The starting design was a nanobody directed at an acyl carrier protein from Pseudoalteromonas.

Target sequence: MKNKQIIKELILIQNPSVDLSNEADFSSSFAELGLDSIDVMTIVLKIKRELGIDINDEQLSKLGTVSELIEFLDNK

Starting nanobody: QVQLVESGGGLVQAGGSLRLSCAASGSISELNLVGWYRQAPGKQRELVAVISSDGKAVYADSVEGRSTISSDNAKNTVYLQLSSLKPEDTAVYYCNATEFSGGNWRGRRSYWGQGTQVTVSS

Predicted structure:
């Protein structure tokens, strides 16, 4: 995955208490990881700044896990 | 179903200020996020600012330091104060509200207003 490390870093900067140490954690929901809706919107804005990729509301509604987010970004 | 009505748009000179209002047909305290997006001619709709039910706010880089989002739960209204306006702020501004079913992003529901035009002249 091209963007895995960058996205992991963005998430951990946003909420340092999130645990992404295991592969299975990338398949947990944002809520199970402890990311609230403001955290997710902040991460979306950081992705635009760092990668130049906009994630609109419709696209975001289809992304339930960190691995799905990374896969979406890797296919851009 | 939540209905959202924007107001407060208009023509303003660069350096000026506007306050946009978004009135909701239901209690905004039960919505997870309420906020503002904008779409300039020939551009995709972009996030401007959002506020959560617990009062946390996040701003796009383009408006950070020049905008304040706030809520008035008694009036079921969210405000966006814009200052130091620039011609590039010219856009249709849309109110958006989001609610989650049990914290599930796949189950989120989104509601949009009709938009209000902001035009900033040089």
């Amino acid at each position: 995955m091209k963007n895995k490390q960058i996205i992991k870093e963005l998430i951990l900067i946003q909420n340092p208490s999130v645990d992404l140490s295991n592969e299975a954690d990338f398949s947990s929901s944002f809520a199970e990881l402890g990311l609230d809706s403001i955290d997710v919107m902040t991460i979306v804005l950081k992705i635009k700044r760092e990668l130049g990729i906009d994630i609109n509301d419709e696209q975001l509604s289809k992304l339930g896990t960190v691995s799905e987010l990374i896969e979406f970004l890797d296919n851009k | 179903q939540v209905q959202l009505v924007e107001s407060g748009g208009g023509l303003v000179q660069a350096g000026g200020s506007l306050r946009l209002s978004c009135a909701a047909s239901g209690s905004i305290s039960e919505l997870n996020l309420v906020g503002w997006y904008r779409q300039a001619p020939g551009k995709q709709r972009e996030l401007v600012a959002v506020i959560s039910s617990d009062g946390k706010a996040v701003y796009a880089d383009s408006v950070e330091g020049r905008s304040t989002i706030s809520s008035d739960n008694a009036k079921n209204t969210v405000y966006l104060q814009l200052s130091s306006l620039k011609p590039e702020d010219t856009a249709v501004y849309y109110c958006n509200a989001t609610e989650f079913s049990g914290g599930n992003w796949r189950g989120r529901r989104s509601y949009w207003g009709q938009g209000t035009q902001v035009t900033v002249s040089s």

Residues are numbered sequentially along each chain, not by an antibody scheme. All structures and changes in binding described here were computed, not measured.

The nanobody lay across a largely helical surface. Its Leu33 in CDR1, Val50, Ser52 and Val58 in CDR2, and framework Leu47 covered the target's Ser37, Ile38, Met41, Thr42 and Leu45. From CDR3, Trp105 packed against the target's Phe30, Ser37, Val40, Met41 and Leu60. Salt bridges joined the binder's Glu46, Lys56, Asp61, Arg106 and Arg108 to the target's Lys48, Asp36, Arg49, Glu68 and Asp57, respectively. Each round edited the incumbent, the best design up to that point.

## Round 1: V58F

V58F, in CDR2, was predicted to impair binding severely. Valine had rested against the target's Thr42 and Leu45, whereas phenylalanine yielded no reliable model of the complex. The ring was probably too large for the space against this helix.

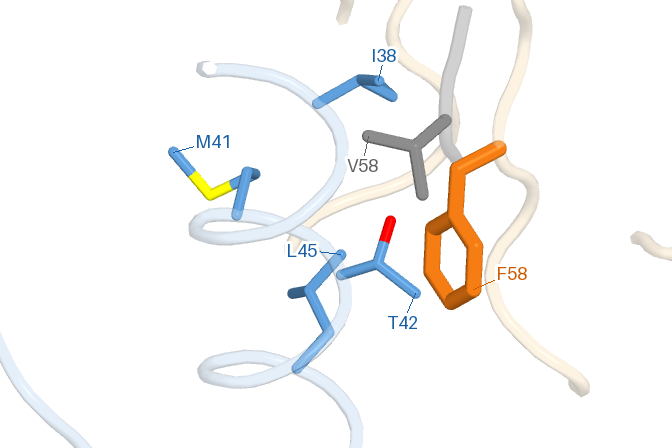
V58F beside the target's Ile38, Met41, Thr42 and Leu45, with the old side chain gray, the new one orange and target residues blue. The close-ups each come from a single predicted structure, whose polar contacts are dashed; some don't hold up in repeat predictions, and the text doesn't count them.

## Round 2: A57G + R106A

Together, A57G + R106A were predicted to impair binding. In CDR3, Arg106 had formed a salt bridge with the target's Glu68 and a hydrogen bond to its Lys62 backbone, and alanine kept neither. In CDR2, glycine gave up Ala57's faint contact with the target's Ile38. Losing arginine seems the likelier cause, but the edits were not separated.

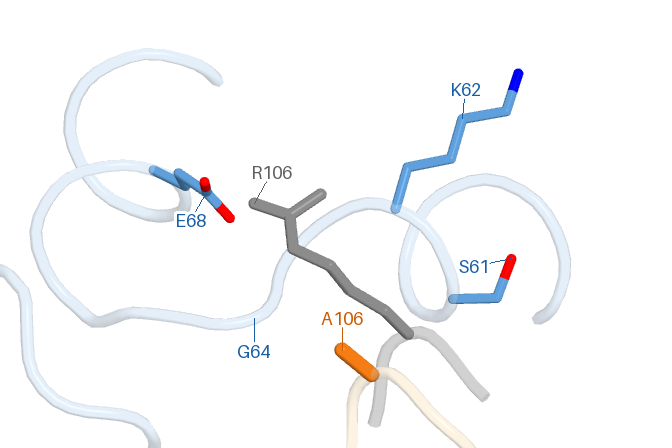
R106A near the target's Ser61, Lys62, Gly64 and Glu68.

## Round 3: N32V

Predicted binding was essentially unchanged by N32V. Both side chains at this CDR1 position only grazed the target's Ser37, so exchanging a polar group for a nonpolar one apparently mattered little.

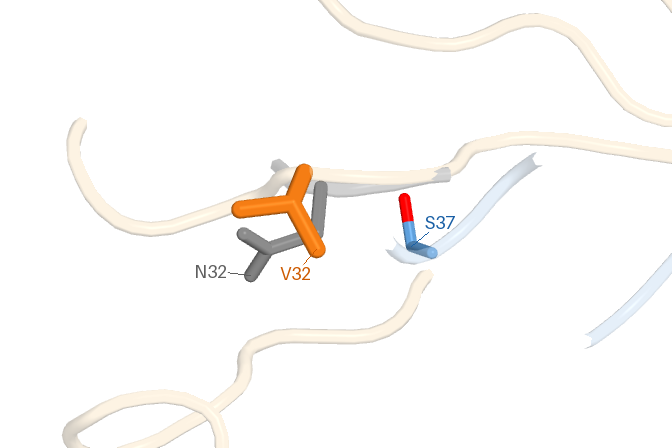
N32V beside the target's Ser37.

## Round 4: G103D

G103D, in CDR3, made no appreciable difference to predicted binding. Aspartate settled against the target's Ala31, which glycine had only brushed, but a methyl group offers a carboxylate little. The starting design remained the incumbent.

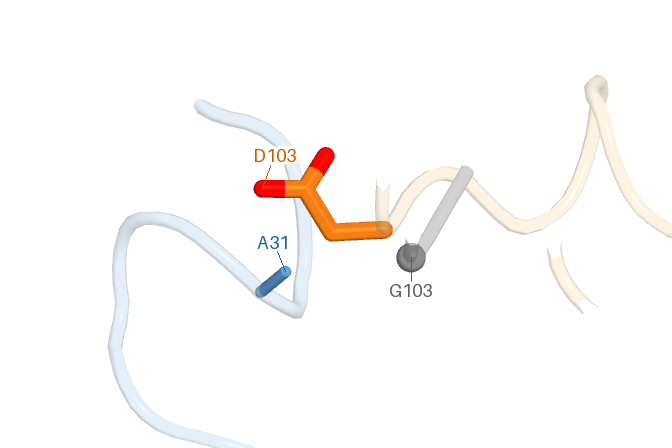
G103D beside the target's Ala31.

## Round 5: S52L

S52L was predicted to impair binding. Serine and leucine both packed against the target's Ile38, so the contacts do not explain the loss. Leucine may have been too bulky or nonpolar for this part of CDR2.

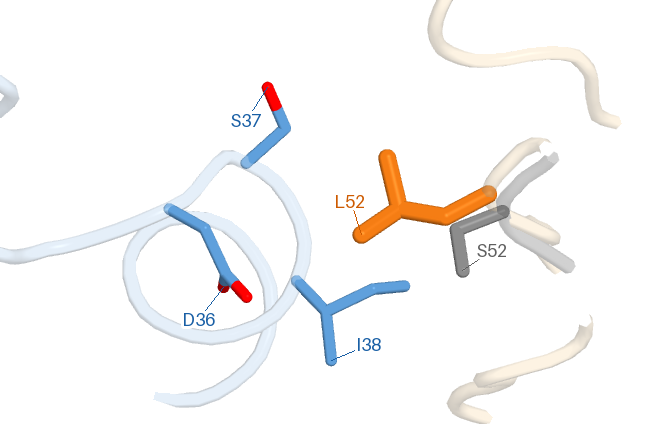
S52L near the target's Asp36, Ser37 and Ile38.

## Round 6: R108E

The charge reversal R108E left predicted binding about the same. The target's Asp57 lost its salt bridge with this CDR3 position and its hydrogen bond with the binder's Ser110. However, the binder's framework Arg45 paired with it instead, which may have compensated.

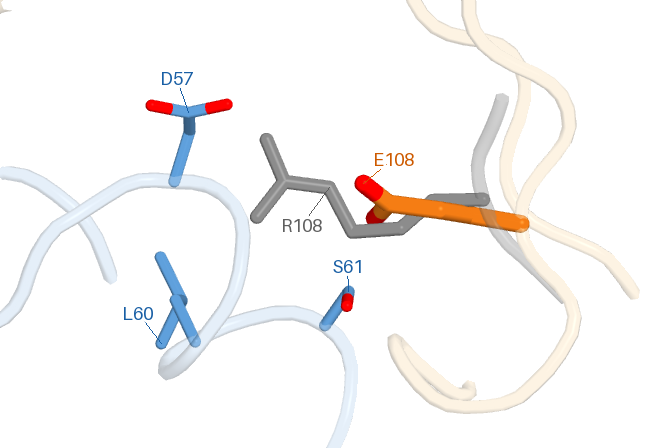
R108E near the target's Asp57, Leu60 and Ser61.

## Round 7: S110G

With S110G, predicted binding again hardly moved. Removing the CDR3 hydroxyl removed its hydrogen bond to the target's Asp57, and the binder's Arg108 lost its salt bridge there too. Such exposed polar pairings often contribute little because water competes for them.

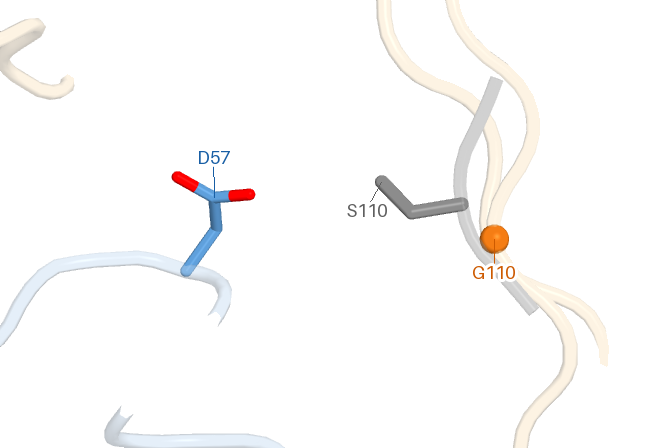
S110G beside the target's Asp57.

## Round 8: R108G

R108G was likewise predicted to be neutral. The salt bridge to the target's Asp57 disappeared, while the binder's Asn104 gained a hydrogen bond to the target's Ser29. Rounds 6 to 8 together suggested that pairing with Asp57 was dispensable, and none changed the incumbent.

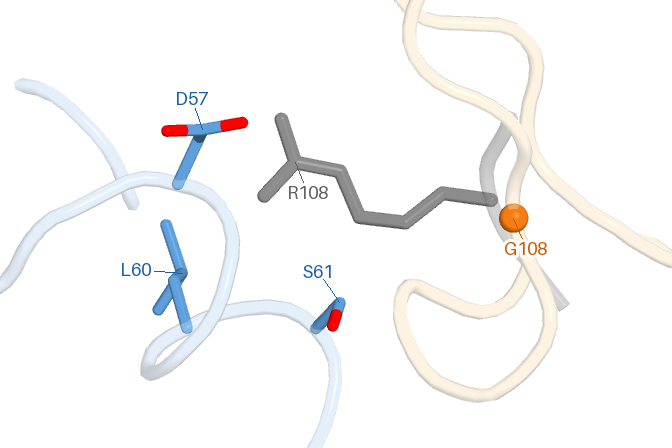
R108G near the target's Asp57, Leu60 and Ser61.

## Round 9: L33R

L33R was predicted to impair binding drastically. In CDR1, leucine had nestled against the target's Ser37, Ile38 and Met41. With arginine, the complex could not be modelled with confidence, plausibly because a long, charged side chain is costly to bury on a mostly hydrophobic patch.

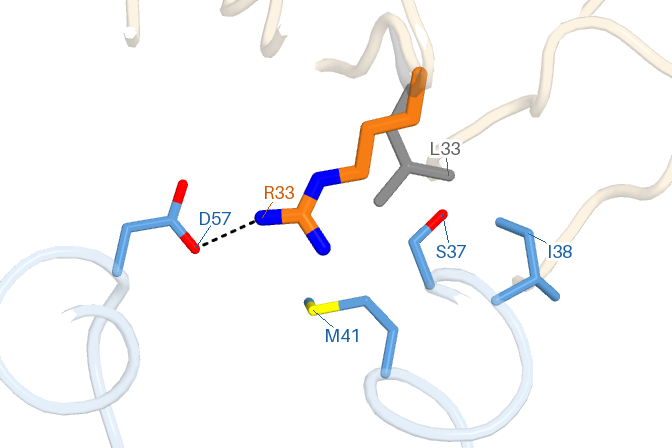
L33R with the target's Ser37, Ile38, Met41 and Asp57.

## Round 10: S52D

S52D was predicted to improve binding and became the incumbent. Aspartate kept serine's packing on the target's Ile38, although it brought a like charge close to the target's Asp36. Elsewhere, the binder's Asn32 gained a hydrogen bond to the target's Ser37, and the backbones of binder Gly107 and target Ser61 formed another. The benefit may therefore have come indirectly, through the seating of the loops.

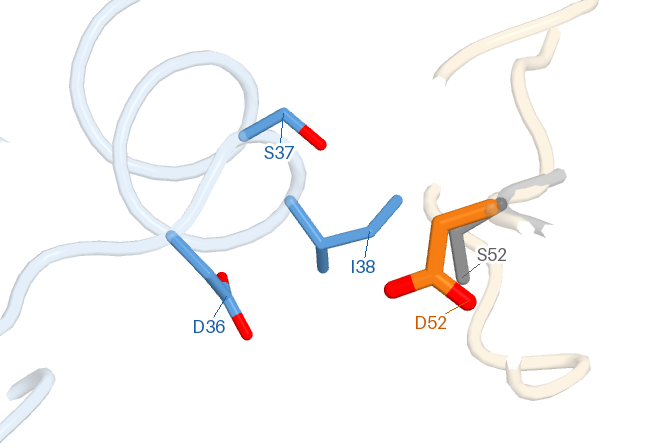
S52D near the target's Asp36, Ser37 and Ile38.

## Round 11: A57R

Added to the S52D incumbent, A57R was predicted to impair binding. Like alanine, arginine only skimmed the target's Ile38, and the binder's Asn32 lost its hydrogen bond to the target's Ser37. The long side chain found no partner and may have unsettled the neighbouring loops.

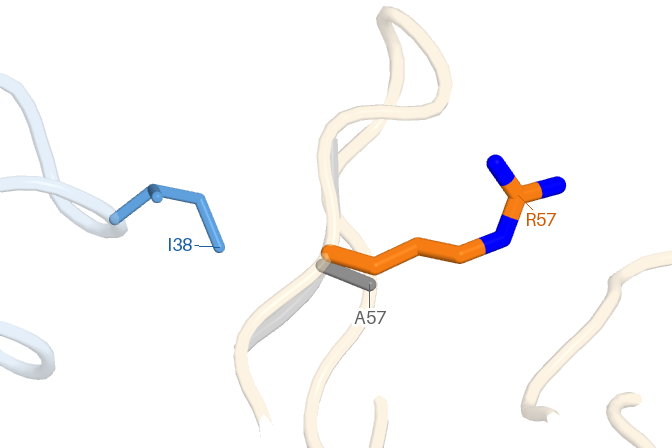
A57R beside the target's Ile38.

## Round 12: V50I

V50I, in CDR2, was predicted to impair binding. Isoleucine kept valine's contact with the target's Met41 and also reached Ile38, but the binder's Leu47 lost the contact it had by then made with Met41. The extra carbon probably crowded an already snug cluster.

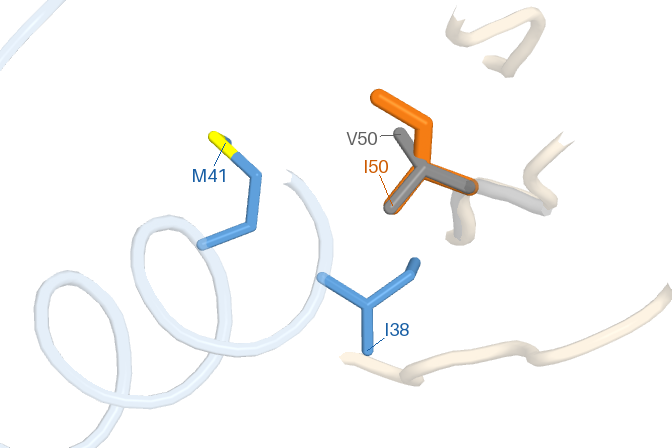
V50I against the target's Ile38 and Met41.

## Round 13: V50L + K56D

A large impairment of binding was predicted for V50L + K56D, and no dependable binding arrangement emerged. Val50 had packed on the target's Met41, while Lys56 had lain against its Ile38 and paired with its Asp36. Leucine may have crowded the site, and aspartate would replace an attraction with repulsion next to the binder's own Asp52. Either could have been responsible.

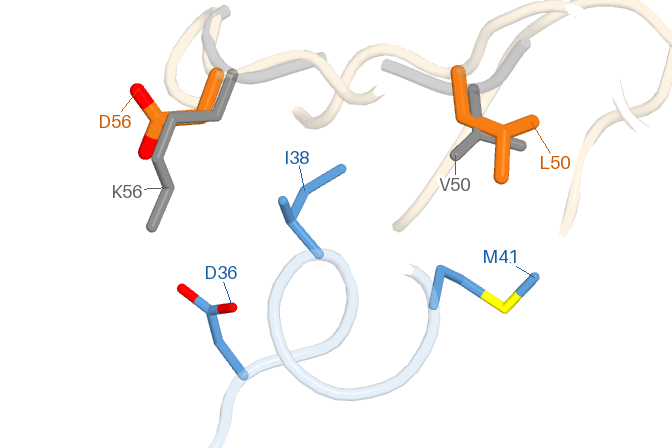
V50L + K56D near the target's Asp36, Ile38 and Met41.

## Round 14: V58A + F100L

V58A + F100L were predicted to improve binding, and both joined S52D in the incumbent. Alanine made only light contact with the target's Ile38, Thr42 and Leu45, where valine had packed on the latter two. In CDR3, Phe100 had lost its steady hold on the target's Ser37, and leucine just reached it. The binder's Asn32 also lost its hydrogen bond to Ser37. Relief of crowding would fit round 1, but neither edit was tested alone.

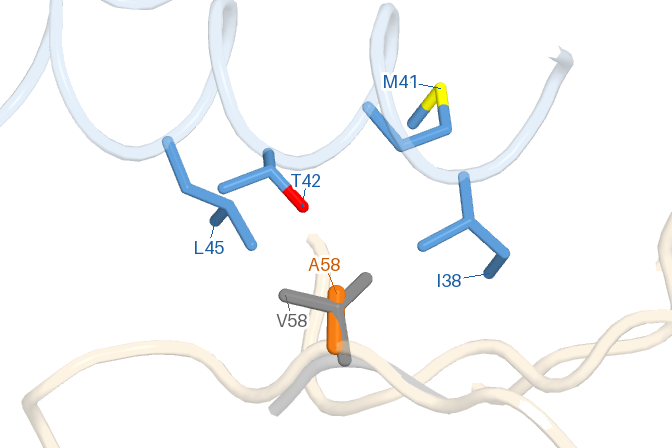
V58A near the target's Ile38, Met41, Thr42 and Leu45.

## Round 15: W105F

W105F was predicted to improve binding and was carried forward. Phenylalanine kept tryptophan's packing on the target's Ser37, Val40, Met41 and Leu60, but not on Phe30. The binder's adjacent Asn104 now hydrogen-bonded to the target's Ser29 and the backbone of Phe30 and Ala31. The smaller ring may have let CDR3 settle closer to this edge.

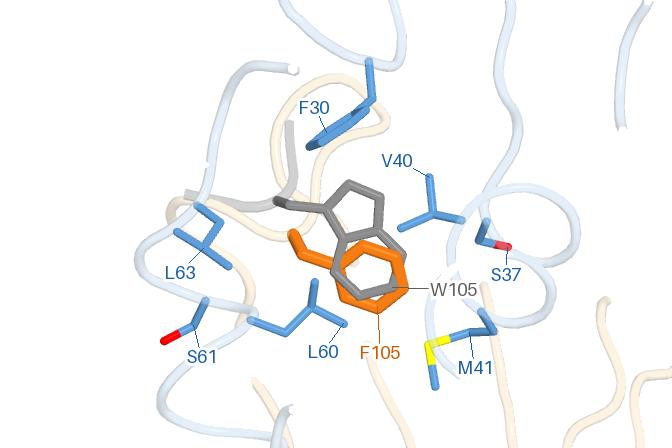
W105F among the target's Phe30, Ser37, Val40, Met41 and Leu60.

## Round 16: L100I + G107D

For L100I + G107D, the prediction was sharply impaired binding. Isoleucine grazed the target's Ser37 as leucine had, while aspartate lost glycine's slight contact with the target's Ser61. The binder's Asn104 also lost its hydrogen bonds to the target's Ser29, Phe30 and Ala31. Either replacing a flexible glycine or adding a branch near the backbone could have reshaped CDR3.

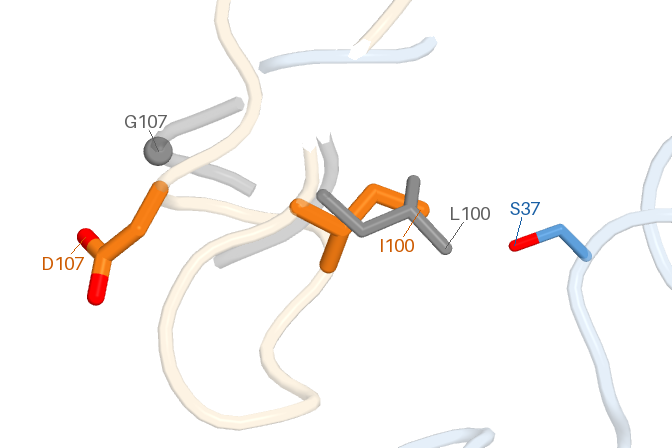
L100I + G107D with the target's Ser37.

## Round 17: A57T + G102Y

A57T + G102Y had little predicted effect on binding, so the incumbent stayed. Threonine in CDR2 and tyrosine in CDR3 remained as marginal as their predecessors, beside the target's Ile38 and Ala31, respectively. The binder's Val50 gained packing on Ile38 and its Asn104 on Ala31, without evident benefit.

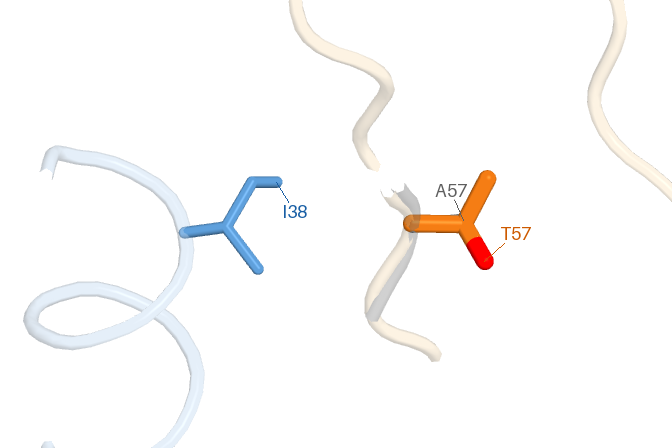
A57T beside the target's Ile38.

## The final design

The best design was that of round 15, carrying S52D + V58A + F100L + W105F. It had a confidently modelled interface and was predicted to bind far better than the start.

Final nanobody: QVQLVESGGGLVQAGGSLRLSCAASGSISELNLVGWYRQAPGKQRELVAVIDSDGKAAYADSVEGRSTISSDNAKNTVYLQLSSLKPEDTAVYYCNATELSGGNFRGRRSYWGQGTQVTVSS

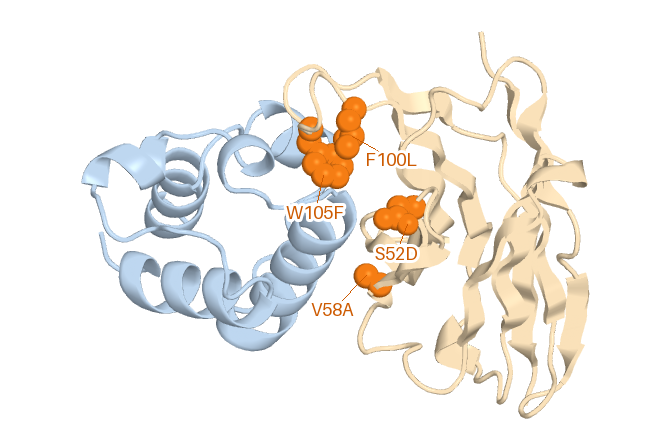
The final complex, with the target pale blue, the binder pale orange and side chains that differ from the start as orange spheres.

Against this target, the predictions favor closely fitting hydrophobic side chains over the patch around Ile38, Met41 and Leu45. On the binder, that means Leu33, Leu47 and Val50, with phenylalanine rather than tryptophan at 105 reaching toward the target's Val40 and Leu60. Position 58 seems to need a small residue, although alanine was favored only together with Leu100.

Around this core, the predictions favor Asp52, despite the nearby negative charge, and a CDR3 shape that lets Asn104 meet the target's Ser29 to Ala31. The binder's Lys56 and Arg106, facing the target's Asp36 and Glu68, appear worth keeping, as does Gly107, though each was changed only alongside another edit. Binder positions 32, 103, 108 and 110 tolerated the substitutions tried.

The predictions disfavor arginine at binder positions 33 and 57, and added hydrophobic bulk at 50, 52 and 58. On this surface, fit appeared to matter more than side-chain size or additional contacts.